A minibinder against ribosomal-protein-alanine N-acetyltransferase

We start with a 66-residue minibinder that lays the side chains of four strands against its target, ribosomal-protein-alanine N-acetyltransferase from Gammaproteobacteria. All the structures and binding effects we discuss are computed, and none is measured.

Here is the target: MMNNDDALILRAAHRSEASEIASISRLQIEHGLNWRWTPKRIKTLIADNQTTLVVASMNGVIEGFGSMQFMNTKSHLILLAVQPKSRRCGIGKAIVKWLEKACGDGVVERIWLEVRLSNQVARRFYEAQGYRFVRTIRKYYAKDEAAIVMEKLIKHAN

And here is the starting design: ERERRRRTHTRRLRDGDTQYRLFVRPDGTQVYVQITPDGRVLPLPPDTPLPPEVQRQAEEFIRELQ

Computed backbone of the complex, before any changes:
Amino acid sequence: MMNNDDALILRAAHRSEASEIASISRLQIEHGLNWRWTPKRIKTLIADNQTTLVVASMNGVIEGFGSMQFMNTKSHLILLAVQPKSRRCGIGKAIVKWLEKACGDGVVERIWLEVRLSNQVARRFYEAQGYRFVRTIRKYYAKDEAAIVMEKLIKHAN
Amino acid sequence: ERERRRRTHTRRLRDGDTQYRLFVRPDGTQVYVQITPDGRVLPLPPDTPLPPEVQRQAEEFIRELQ
């Protein structure tokens, strides 16, 4: 496993990275919420055949990560986080594109995700990637914060 | 059992530092995505030759689905 000096590297997460990934999730995704993505849960995601977990690293430092769960013809983008100092560098877009490519040509028909109702930055980010609003879910996050469900239809390459 | 055969199934396969994700559709069609050691994601065309170790793992997985 090799990290280049200044290049952004996207790769599957290693089991040994679970604690670092969980810390990023706690601080960047789950701030103000109960910590759901613990090191144990991240290790499970890394090992699970139904999921893939990608890290984006630069100079050996994890700058972001994301995870996709494959569910028949649908896939769930269950996590996406980018370190605050690395936002607006295209890392989030790169992670999403990596995960979308991992869905297999002609297999996954749609990808869905949830974002906090209050998180307009994330909503616009996913809209720019082709995701569209589907519905609101009340009391989805801790402290009864609502979520917005967004979906992207995946075009088959035939 | 019956529901399993009517769903797409997926499994991670490995040959050294190269990873593959295999999807098996309900009709038995196999779709592969290669993940290279440097992290590139390469969907593979249907007739792409696969390493023998990947073929062995795929055959094992397919037997498990039956």

The binder's first strand runs along the target's N49 and Q50. Its second brings R21 and F23 onto the target's F70, while its third and fourth cover the helix bearing W98, K101 and A102.

Our first step is V33I/P43S. If this pair is introduced, the predicted verdict for binding is improvement. On the binder's third strand, valine rests on the target's A102, whereas the longer isoleucine reaches G104. On the fourth, position 43 goes from grazing the target's K101 to grazing D105. The binder's F23 also picks up the target's V108. Better nonpolar filling is plausible, but we cannot divide the credit. Both mutations are kept, and this becomes the current lead.

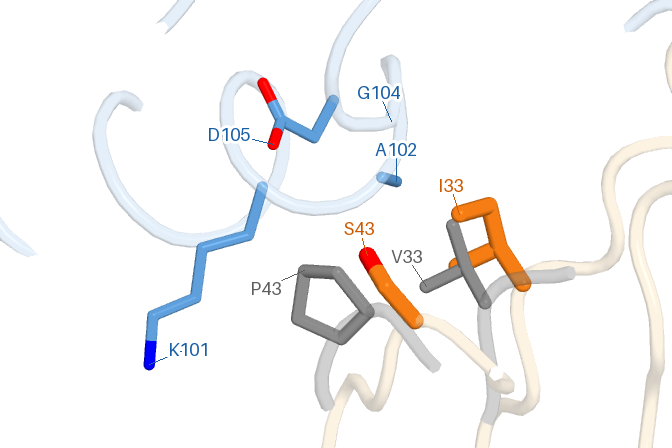
V33I/P43S near target K101, A102, G104 and D105, with old side chains in gray, new ones in orange and target residues in blue. Here and below, any dashes link polar atoms that lie close in one sampled model; only those that persist from model to model count as bonds in the text.

Next is I35K. This variant is predicted to bind far less tightly than the current lead. Isoleucine on the third strand lies against the target's W98, and with lysine no reliable bound arrangement emerges. A charged group is probably a poor partner for this hydrophobic patch, so isoleucine stays.

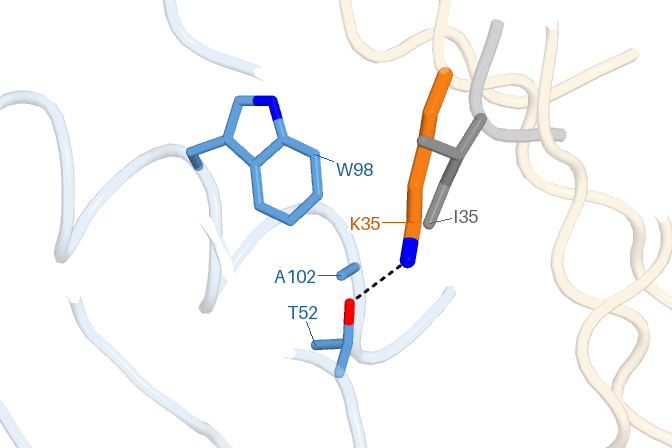
I35K with target T52, W98 and A102.

Now R12L, which appears strongly beneficial to predicted binding. Arginine on the first strand hydrogen-bonds to the target backbone at I46, A47, D48 and T51. Leucine gives all that up, yet keeps the backbone-to-backbone bond with the target's N49 and still nestles against it. The binder's R14 meanwhile reaches the backbone of I46. Perhaps arginine's bonds do not repay the cost of pulling a flexible, charged chain out of water. L12 joins the lead.

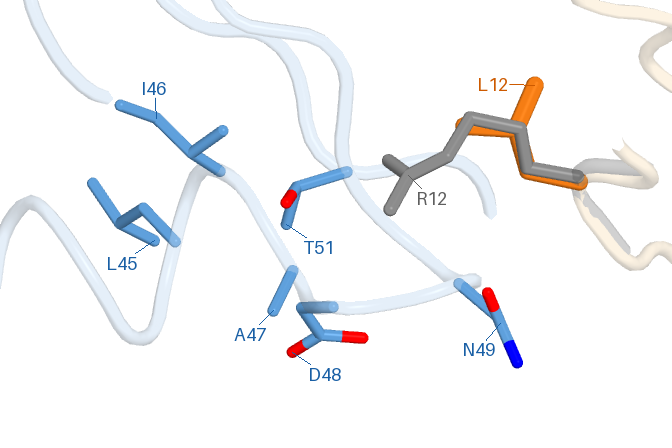
R12L beside the target stretch from L45 to N49, and T51.

Along the same strand, T10N likely favors complex formation, according to the model. Threonine makes a backbone hydrogen bond to the target's Q50 and touches F70 and M71. Asparagine lets go of M71, keeps the rest, and adds hydrogen bonds to Q50 and the backbone of F70. Its amide can both donate and accept, which seems to suit this polar edge. We carry N10 forward.

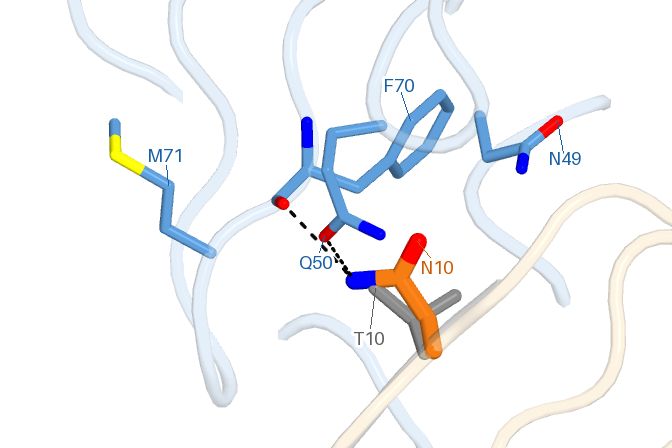
T10N with target N49, Q50, F70 and M71.

If we introduce F23E, the computed verdict is severe impairment. Phenylalanine on the second strand sits against the target's F70, V107 and V108, while the glutamate variant has no dependable docking. Presumably a carboxylate is costly to bury among these nonpolar groups. We keep F23.

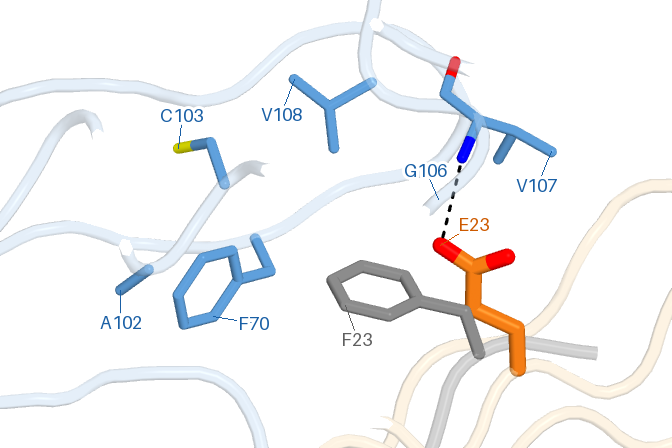
F23E among target F70, C103, V107 and V108.

Its strand neighbor is next, with R21W. This variant is expected to bind much more weakly than the lead. Arginine lies on the target's F70 and hydrogen-bonds to T52 and the backbone of N49 and T51. With tryptophan, the model cannot place the binder with confidence. A rigid ring probably cannot reproduce that combination of reach and hydrogen bonding, so R21 remains.

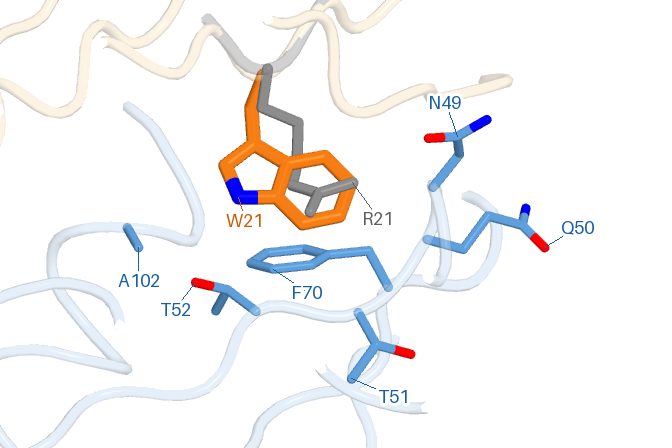
R21W with target N49, T51, T52 and F70.

D47G appears inconsequential for predicted binding. Neither aspartate nor glycine in this binder loop has a lasting contact with the target, which fits the result. Elsewhere, the binder's I33 slips off the target's A102 without evident cost. The lead is unchanged.

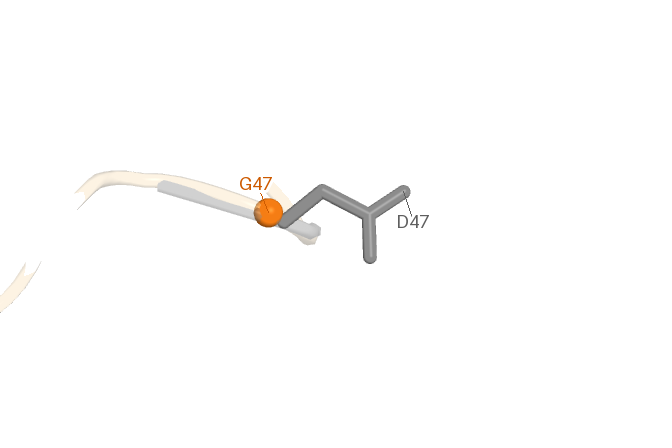
D47G, with no target residue close enough to be drawn.

L12F likely disfavors complex formation, and the predicted loss is large. Leucine fits against the target's N49 while the two backbones bond, but phenylalanine yields no trustworthy complex. Being hydrophobic is apparently not enough, and the ring may be too bulky for the space. Leucine stays.

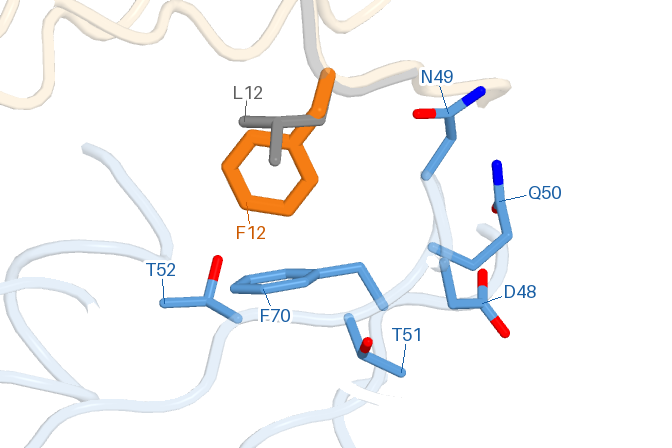
L12F, laid onto the earlier design's pose, with target D48, N49, T51 and F70.

If P37L is introduced, the modelled verdict is impairment. In this binder loop, proline and leucine alike only brush the target's R11, and the binder's N10 even gains a bond to the target backbone at M71. The contacts do not explain the loss, though proline may help shape the loop. We retain it.

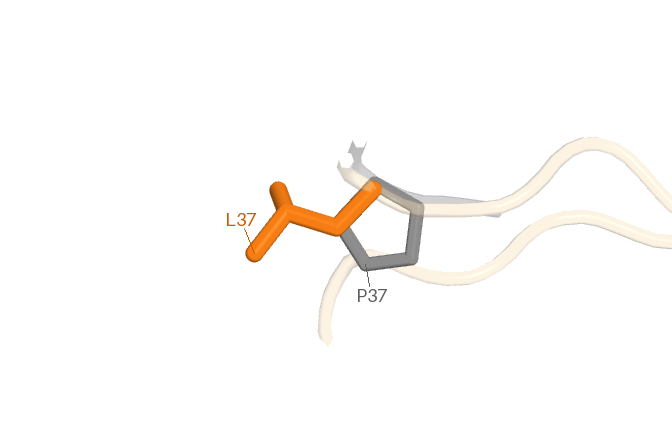
P37L, with no target residue near enough to appear.

Then comes F23P, a variant predicted to bind far less tightly than the lead. The aromatic ring that meets the target's F70, V107 and V108 is gone, and no convincing binding mode is found. Proline also lacks a backbone NH and may distort the strand. We set it aside.

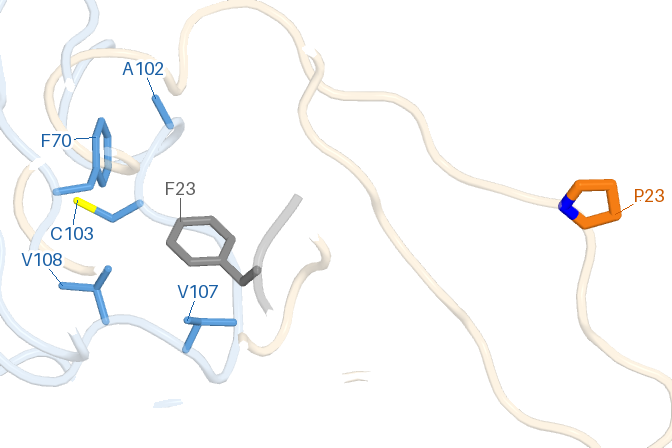
F23P, laid onto the earlier design's pose, with target F70, V107 and V108.

L12M/G39A appears highly detrimental to predicted binding. Methionine preserves leucine's contacts with the target's N49. On the fourth strand, alanine keeps glycine's backbone bond to the target's W98 and adds packing against target L10, R11 and W98. Elsewhere the binder's N10 loses its side-chain bond to Q50, and I33 leaves A102. The new methyl may crowd the interface, or methionine may be too flexible, but neither is tested alone. We keep neither.

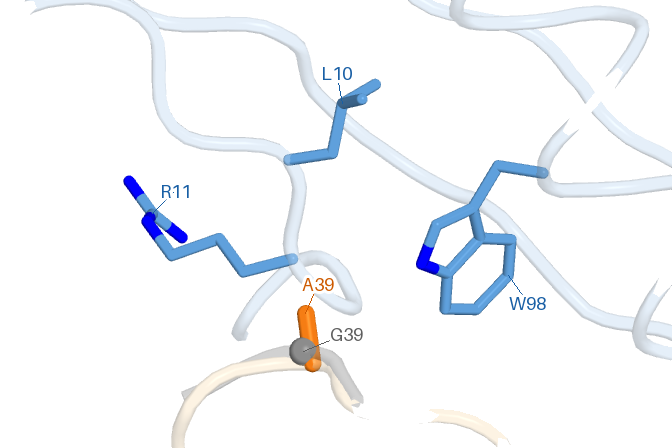
G39A with target L10, R11 and W98.

F23Y likely disfavors complex formation in the model. Tyrosine still touches the target's V107 and V108, and now meets C103 and hydrogen-bonds to its backbone, but it loses phenylalanine's contact with F70. The binder's T8 also loses its backbone bond to the target's N72. Accommodating the hydroxyl may pull the ring from its preferred seat. The lead keeps phenylalanine.

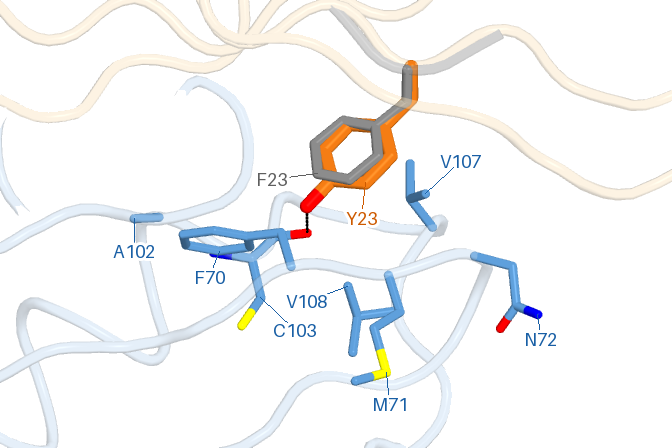
F23Y among target F70, C103, V107 and V108.

If V41Q is introduced, the predicted verdict is essentially no change. Like valine, glutamine on the fourth strand lies against the target's W98, K101 and A102, and it adds hydrogen bonds to the backbone of W98 and A102. However, the binder's N10 loses its side-chain bond to Q50, and I33 loses A102. Gains and losses may cancel, and valine stays.

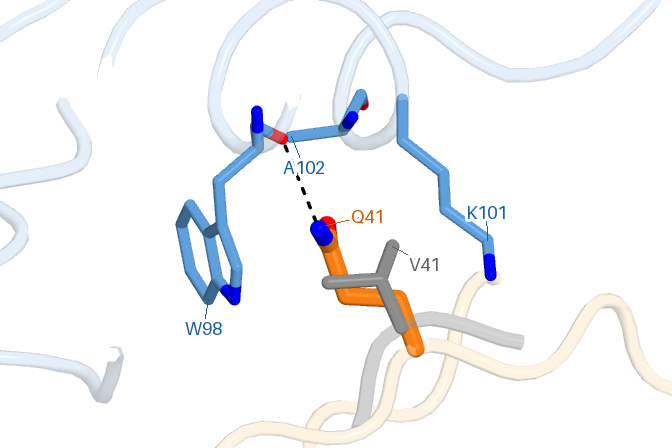
V41Q against target W98, K101 and A102.

Consider L12N. This variant is computed to bind much less tightly than the lead. Asparagine retains leucine's contacts with the target's N49 and adds hydrogen bonds to the backbone of D48, N49 and T51. Recall that arginine also made such bonds and also trailed leucine. Polar groups here seem not to recover the cost of shedding water, so we hold on to L12.

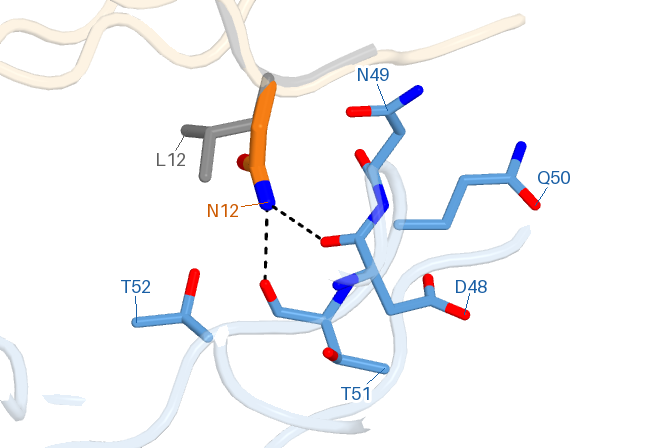
L12N with target D48, N49, Q50 and T51.

R21G/I33V appears very detrimental to modelled binding. Glycine removes the arginine that engages the target's N49, T51, T52 and F70, while valine shortens the side chain covering A102 and G104. No credible complex results. Since the starting design docks with V33, suspicion falls on R21G, although this step does not isolate it. Both are dropped.

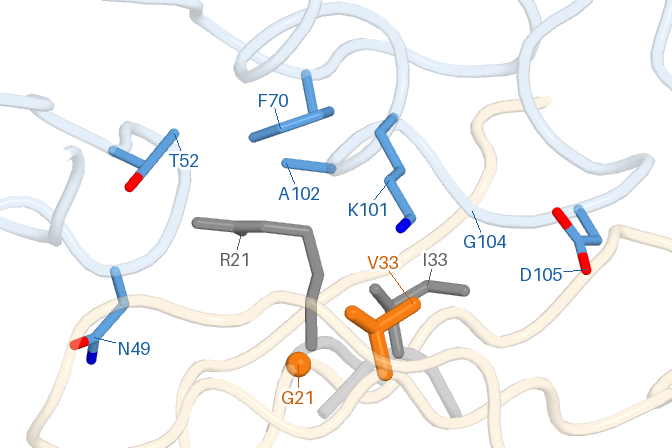
R21G/I33V with target N49, T52, F70, A102 and G104.

R25G likely disfavors complex formation, by a wide predicted margin. Arginine on the second strand hydrogen-bonds to the target backbone at G106, whereas glycine only skims V107. Losing that tether, and perhaps loosening the strand, could account for the drop. R25 stays.

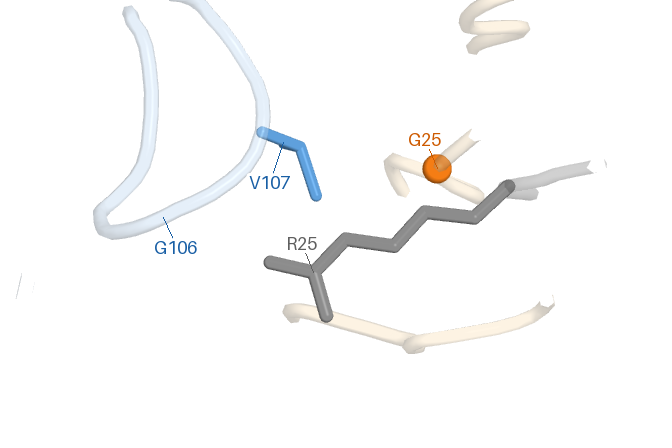
R25G beside target G106 and V107.

If N10P/R25H is introduced, the computed verdict is severe impairment. Proline removes the amide that bonds to the target's Q50 and F70, along with a backbone NH, and histidine may be too short to reach G106 as arginine does. The model finds no reliable placement. Either mutation could be responsible, and neither is kept.

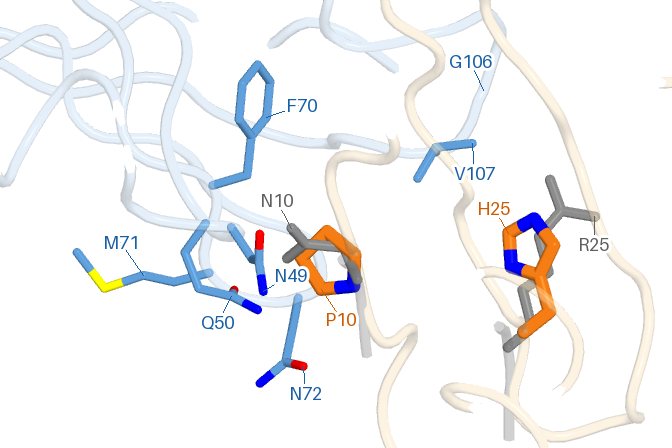
N10P/R25H with target Q50, F70, G106 and V107.

The best design overall therefore carries T10N/R12L/V33I/P43S. It is predicted to bind far better than the starting design, with a confidently modelled interface.

Here is its sequence: ERERRRRTHNRLLRDGDTQYRLFVRPDGTQVYIQITPDGRVLSLPPDTPLPPEVQRQAEEFIRELQ

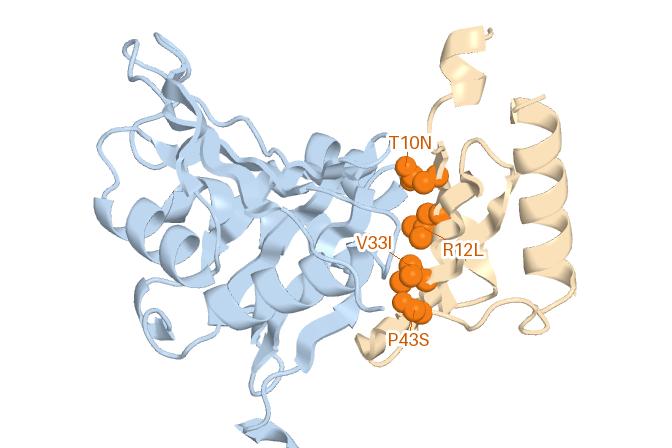
The final complex, with the target in pale blue, the binder in pale orange and side chains that differ from the start as orange spheres.

So what does this target want? The predictions favor a hydrophobic center, with binder F23 against the target's F70, V107 and V108, and binder I35 against W98. I33 near the target's A102 and G104 belongs to the favored design too, though its benefit is seen only together with S43. Around that center they favor specific polar links: binder N10 to the target's Q50 and F70, R21 to N49, T51 and T52, and R25 to G106. At binder position 12, beside the target's N49, they favor leucine over polar or aromatic alternatives.

The predictions argue against glutamate or proline at binder position 23, and less sharply against tyrosine. They also argue against lysine at 35 and against replacing R21 with tryptophan, R25 with glycine or P37 with leucine. Binder positions 41 and 47 tolerate the substitutions tried. Above all, extra hydrogen bonds alone do not ensure better predicted binding, since the side chain has to suit the place where it sits.